The starting design was an 82-residue minibinder against a BrnT family toxin from Hyphomicrobiales. All structures and binding effects described here, however plausible, were computed rather than measured.

Target sequence: MEFEWDEVKRQQVIKERGVDFLYAAGIFEGAILTRIDDRADYGEVRKIALGMVEGECFVVVFTERGDVIRLITAWKGGRHDRSEYQKSIAHRAEENEGGGGAFS

Starting binder sequence: MTFEEMLKENFPDLKEEFIEALVRIMERQRELARRKKGPGNTFSVSYEILRDLLKTVRRAKEAGINTRGLFTASIRFVFQNL

The predicted pose of the binder on its target:
Amino acid sequence: MEFEWDEVKRQQVIKERGVDFLYAAGIFEGAILTRIDDRADYGEVRKIALGMVEGECFVVVFTERGDVIRLITAWKGGRHDRSEYQKSIAHRAEENEGGGGAFS
Amino acid sequence: MTFEEMLKENFPDLKEEFIEALVRIMERQRELARRKKGPGNTFSVSYEILRDLLKTVRRAKEAGINTRGLFTASIRFVFQNL
């Protein structure tokens, strides 16, 4: 599996938001929450991942193209995002210990 | 300055085994970059490189080493000029 990106876009996101989405891609190492990004018709399936890197919450927009994850943009998660992540991870842990099915 | 020199200068408590692991990750990234050149503005990195970097930093933290800033510095050095 590989990450790919547009370098002009990466520099733009760093300048506009202070976020390097290569750093934010570190969320894929841990537990993440994902959903389909249905805010628009992009002509492709875009997904949104919520996760943590070094105690910071990030939101990463990406697509999957075979064995490649294309990083589109990212931003630092706010208070609501962090709360949603914490609640969902706690719920996931209870289900696994209670004998429920596993999620990826 | 080499990655090894940067690590030794900025992270003096970092044990040699972790320095060696991080240097090996850098060497793998350099080799992959020579073999994979995308057109235009498109760049890529193996997930395994990013994952291995994170895992090595986590192992150093678990060993009691102060790893503040290690992941960030490693990312900047490994992907410099991107």

The binder laid a short strand alongside the target's N-terminal strand. Binder residues N41, F43, V45 and Y47 made backbone hydrogen bonds with target E7, W5, F3 and M1, respectively, and K36 in binder helix 2 formed a salt bridge with target E2. From helix 3, L50 rested against target F3, while R51 and L54 lay against target E29. F71 in helix 4 met target Y23 and E54, and the binder's last residue, L82, touched target W5. Every replacement below was made in the binder.

## Design 1: L54R

Arginine replaced L54, a helix 3 residue that lay against target E29. The design was predicted to bind far better than the start and became the current lead. R54 formed salt bridges with target E29 and E54 and also contacted target Y23. A long, positively charged side chain probably suited this acidic patch much better than leucine, which offered the carboxylates no partner.

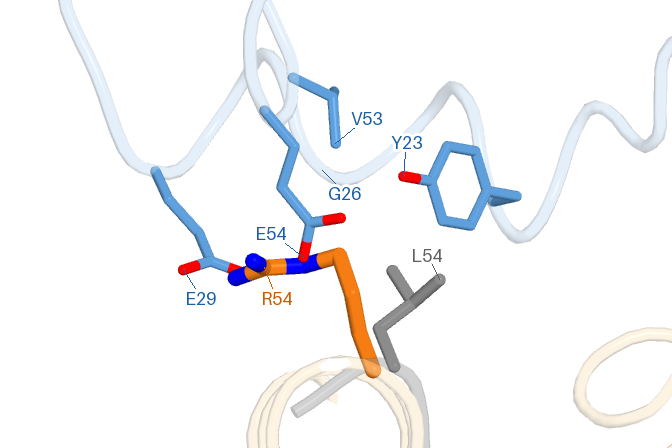
L54R with the old binder laid onto the new pose, showing the old side chain in gray, the new one in orange, and target Y23, G26, E29, V53 and E54 in blue. In every panel, a dashed line is a polar contact in that particular model; the text counts only contacts that most of the models share.

## Design 2: F3Y

The binder's own F3, in helix 1, had no lasting contact with the target and was changed to tyrosine. Predicted binding was worse, so the replacement was dropped. The tyrosine made no lasting target contact either, and the interface did not explain the loss.

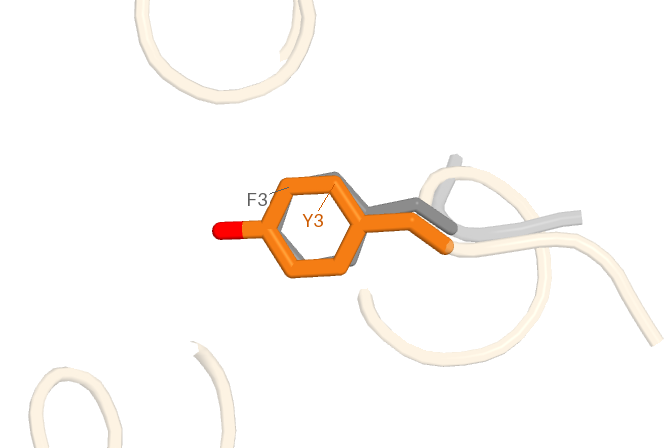
F3Y in the binder, with no target residue near enough to be drawn.

## Design 3: L50F

In the current lead, L50 of helix 3 sat against target F3 and L22. With phenylalanine there, the design was predicted to bind worse, and leucine stayed. The ring kept those neighbors and reached target A25 and G26. Elsewhere, binder V45 gained contact with target F3 and binder R54 with target G26, but binder R51, R54 and R58 lost their packing against target E29, Y23 and E54, respectively. The bulkier side chain may have shifted helix 3 out of its better fit.

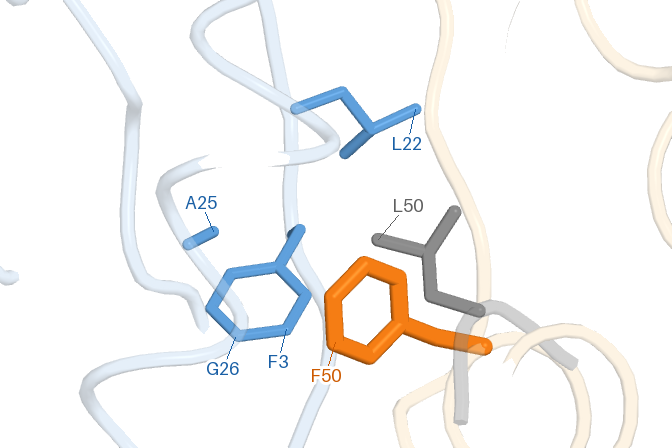
L50F beside target F3, L22, A25 and G26.

## Design 4: R51G and R54N

Two helix 3 arginines were replaced together: R51, which touched target E29, and R54, which bridged to target E29 and E54 and leaned on Y23. This design was predicted to bind far worse and was set aside. It could not be placed reliably on the target, so there were no new contacts to read. Losing the charge at position 54 was a likely contributor, given design 1, but glycine can also destabilize a helix, and the effects could not be separated.

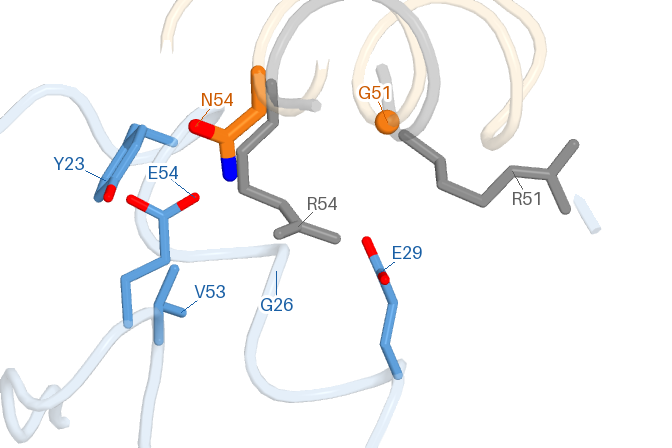
R51G and R54N laid onto the earlier design's pose, near target Y23, G26, E29, V53 and E54.

## Design 5: R76T

R76 in helix 4 only grazed target R10 and Q11. Threonine in its place gave a design predicted to bind better, which became the current lead and carried both L54R and R76T. T76 hydrogen-bonded to those same target residues. The short hydroxyl side chain seemed to fit closely against the target helix, and removing a positive charge near target R10 may also have helped.

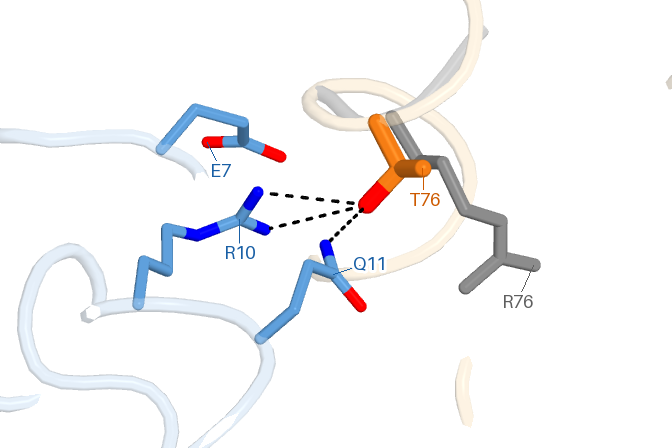
R76T beside target E7, R10 and Q11.

## Design 6: F43K and Y47L

Lysine replaced the strand residue F43, which lay against target W5 and E7, and leucine replaced Y47 of helix 3, which touched target M1, F3 and E29. Predicted binding was about the same, and the current lead stood. Both new residues kept their predecessors' contacts and backbone hydrogen bonds, while binder R51 gained a salt bridge with target E29. The aliphatic parts of lysine and leucine may have stood in for the rings, although opposing effects could also have cancelled.

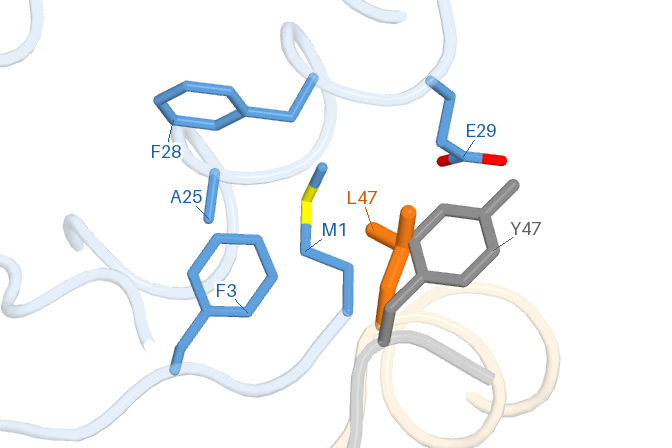
Y47L beside target M1, F3, A25, F28 and E29.

## Design 7: S44I

S44, in the binder strand, touched target E4 and was changed to isoleucine. The design was predicted to bind about as well as the current lead and was not kept. I44 contacted target E2, E4 and V68. The wider contact perhaps brought little because it set a nonpolar side chain against a largely charged surface.

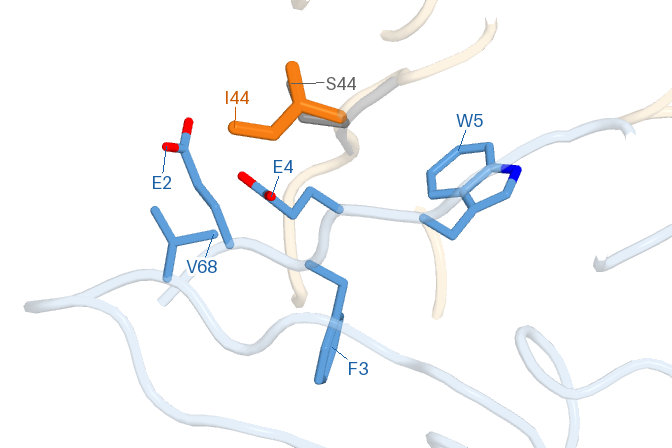
S44I beside target E2, F3, E4, W5 and V68.

## Design 8: V45N and T72W

Asparagine replaced V45, a strand residue that paired with the backbone of target F3 and touched W5. Tryptophan replaced T72 of helix 4, which had a backbone hydrogen bond with target R10 and a hydrogen bond to D20. Together they made predicted binding far worse, and neither was retained. No dependable pose emerged. A polar amide beside the target's aromatic residues, or a large ring in a small polar site, could have disrupted the fit, but neither replacement was tested alone.

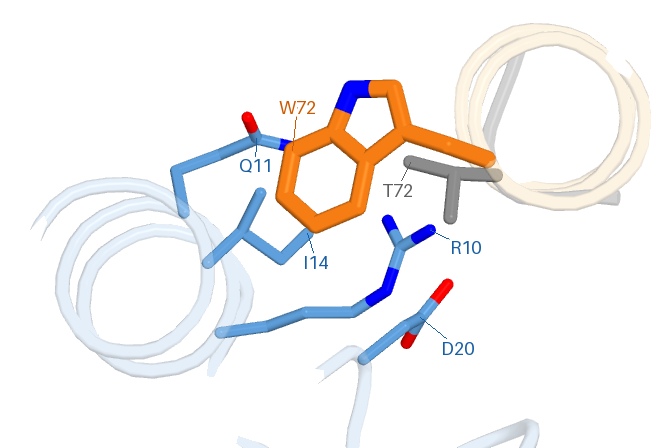
T72W laid onto the earlier design's pose, near target R10, Q11, I14 and D20.

## Design 9: F43W

Binder F43, against target W5 and E7, was enlarged to tryptophan. This left predicted binding essentially unchanged, so phenylalanine remained. W43 kept the same neighbors and the backbone hydrogen bond with target W5. Together with design 6, this suggested that the position depended more on backbone pairing than on a particular side chain.

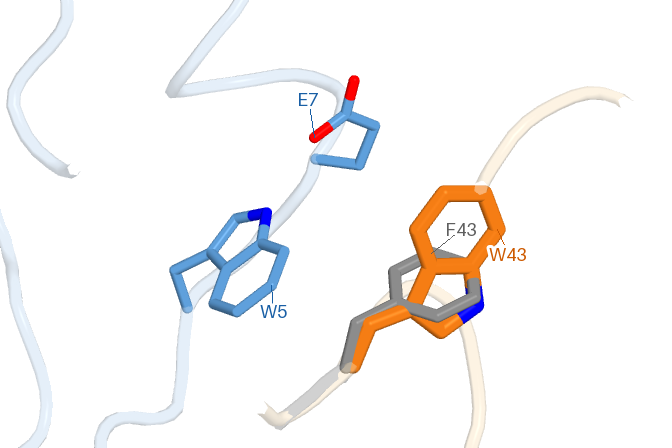
F43W beside target W5 and E7.

## Design 10: Y47L and F79V

Y47, in contact with target M1, F3 and E29, again became leucine, this time alongside valine in place of F79, a helix 4 residue resting on target W5. The pair was predicted to bind better and joined L54R and R76T in the current lead. L47 preserved the tyrosine's contacts, V79 touched target E7 as well as W5, and binder V45 gained contact with target F3. Smaller side chains may have let the binder settle closer. The unchanged result of design 6 hinted at a role for F79V, but no design isolated either replacement.

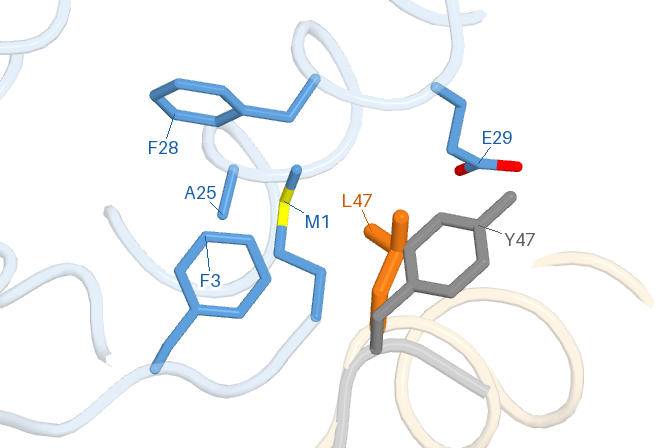
Y47L with target M1, F3, A25, F28 and E29 around it.

## Design 11: A73I

A73 in helix 4 made no persistent contact with the target. With isoleucine there, the design was predicted to bind much as before and was not carried forward. I73 did not engage the target either, which probably explained the lack of effect.

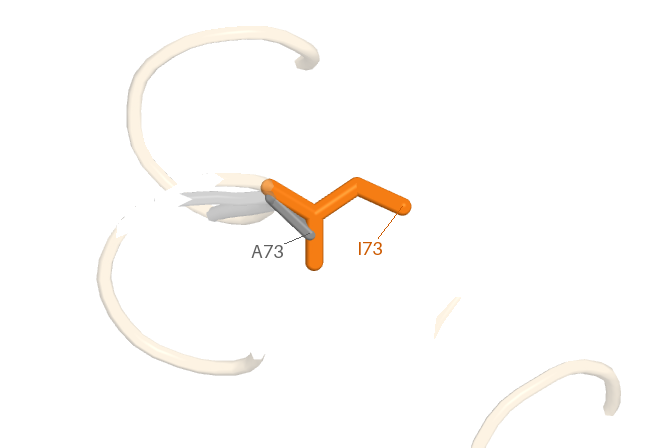
A73I, with no target residue close enough to show.

## Design 12: F71D

Aspartate replaced F71, whose ring extended from helix 4 across target D20, L22 and Y23. The prediction was for worse binding, and the current lead kept its phenylalanine. D71 touched only target L22. Binder F43, V45 and R54 also lost contact with target E7, F3 and Y23, respectively. The likely costs were the loss of a broad nonpolar surface and the arrival of a negative charge near target D20.

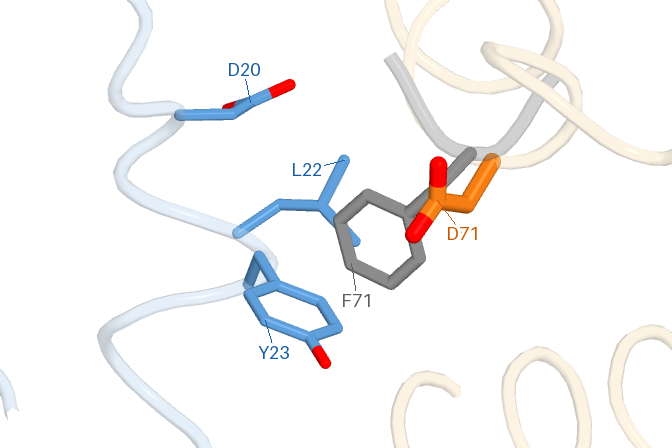
F71D beside target D20, L22 and Y23.

## Design 13: S44V

In the current lead, binder S44 only brushed target F3, E4 and W5. Changing it to valine made no appreciable difference to predicted binding, and serine was kept. V44 lay against target E2. As with isoleucine, a branched nonpolar side chain appeared to gain little from the glutamates on this face of the target strand.

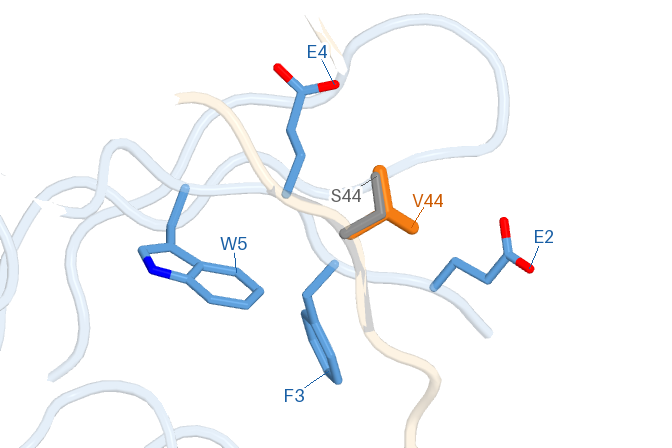
S44V beside target E2, F3, E4 and W5.

## Design 14: E48G

Glycine replaced E48, a helix 3 residue in marginal contact with target M1. The design was predicted to bind about equally well, leaving the current lead in place. G48 had no stable target contact, so the glutamate had probably contributed little to the interface.

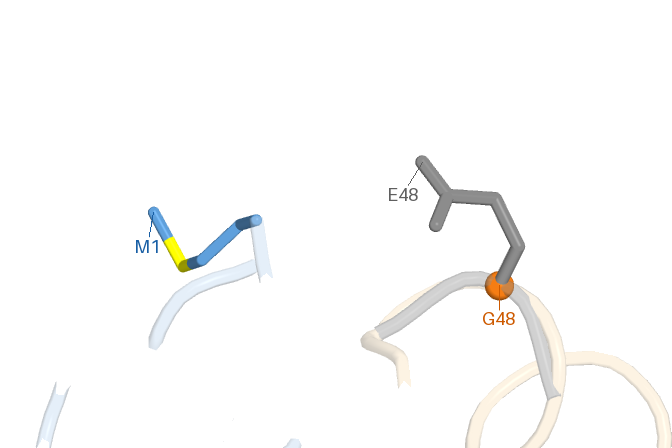
E48G near target M1.

## Design 15: F43W and V45L

Two strand residues were enlarged at once: F43, against target W5 and E7, and V45, against target F3 and W5. This combination was predicted to bind worse and was discarded. The backbone hydrogen bonds survived, but W43 lost contact with target E7, L45 with target F3, and binder V79 with target W5. F43W alone had been neutral in an earlier lead, so suspicion fell on V45L or on the combined bulk. Leucine is longer than valine and lacks the β-branching that favors strands.

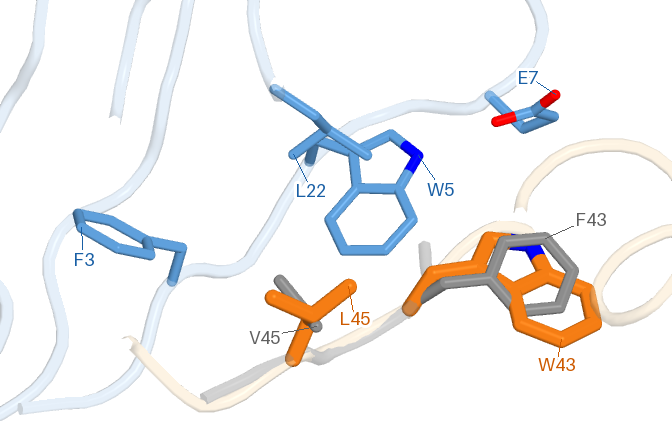
F43W and V45L beside target F3, W5, E7 and L22.

## Design 16: V45T

Binder V45, seated against target F3 and W5, was changed to threonine. Predicted binding held roughly steady, and valine stayed in the current lead. T45 kept those contacts and the backbone hydrogen bond with target F3. Threonine shares valine's size and branching, which suggested that shape mattered more here than being entirely nonpolar.

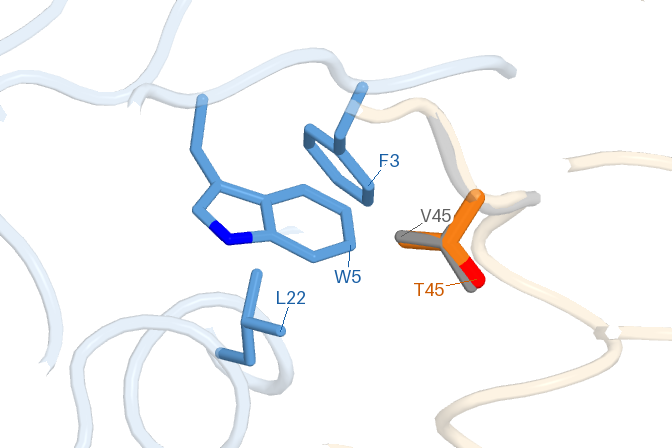
V45T beside target F3, W5 and L22.

## Design 17: R58E

R58 in helix 3 formed a salt bridge with target E54, and glutamate reversed its charge. The design was predicted to bind about the same and was not adopted. E58 still touched target E54, now with like charges close together. The contacts did not explain this tolerance, though a salt bridge exposed to water often contributes little.

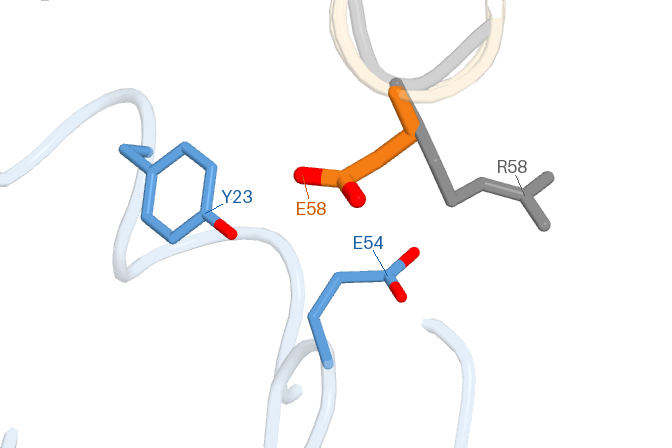
R58E beside target Y23 and E54.

## The best design and what the target favors

Design 10 was the best overall. It carried Y47L, L54R, R76T and F79V, had a confidently modelled interface, and was predicted to bind far better than the start.

Final binder sequence: MTFEEMLKENFPDLKEEFIEALVRIMERQRELARRKKGPGNTFSVSLEILRDLRKTVRRAKEAGINTRGLFTASITFVVQNL

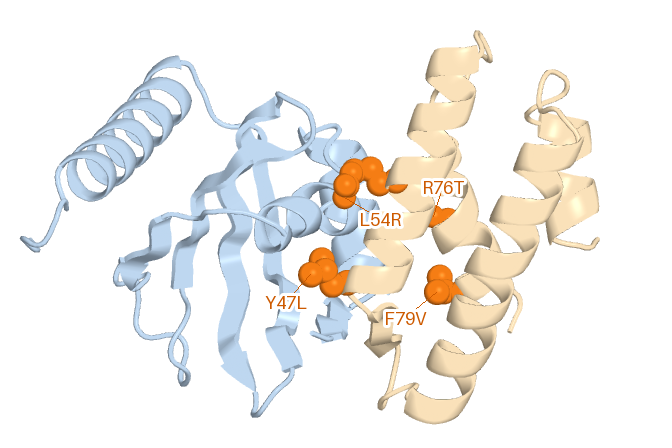
The whole final complex, with the target in pale blue, the binder in pale orange and the side chains that differ from the start as orange spheres.

The predictions favored a binder that paired its backbone with the target's N-terminal strand and supported that pairing with helices 3 and 4. The clearest side-chain preferences were arginine at binder position 54, facing target E29 and E54, and a small hydrogen-bonding residue at 76, facing target R10 and Q11. The nonpolar surface formed by target F3, W5, L22 and Y23 was best served by a small β-branched residue at binder position 45, leucine at 50 and an aromatic ring at 71. Leucine at 47 and valine at 79 were favored as a pair. Binder T72 made hydrogen bonds with target R10 and D20, though its own contribution was not isolated.

Binder positions 43, 44, 48, 58 and 73 tolerated the single replacements tried, without benefit. The predictions argued against extra bulk at 50, a negative charge at 71, tyrosine at 3, and enlarging 43 and 45 together. They argued most strongly against removing the arginines at 51 and 54 together, and against combining asparagine at 45 with tryptophan at 72.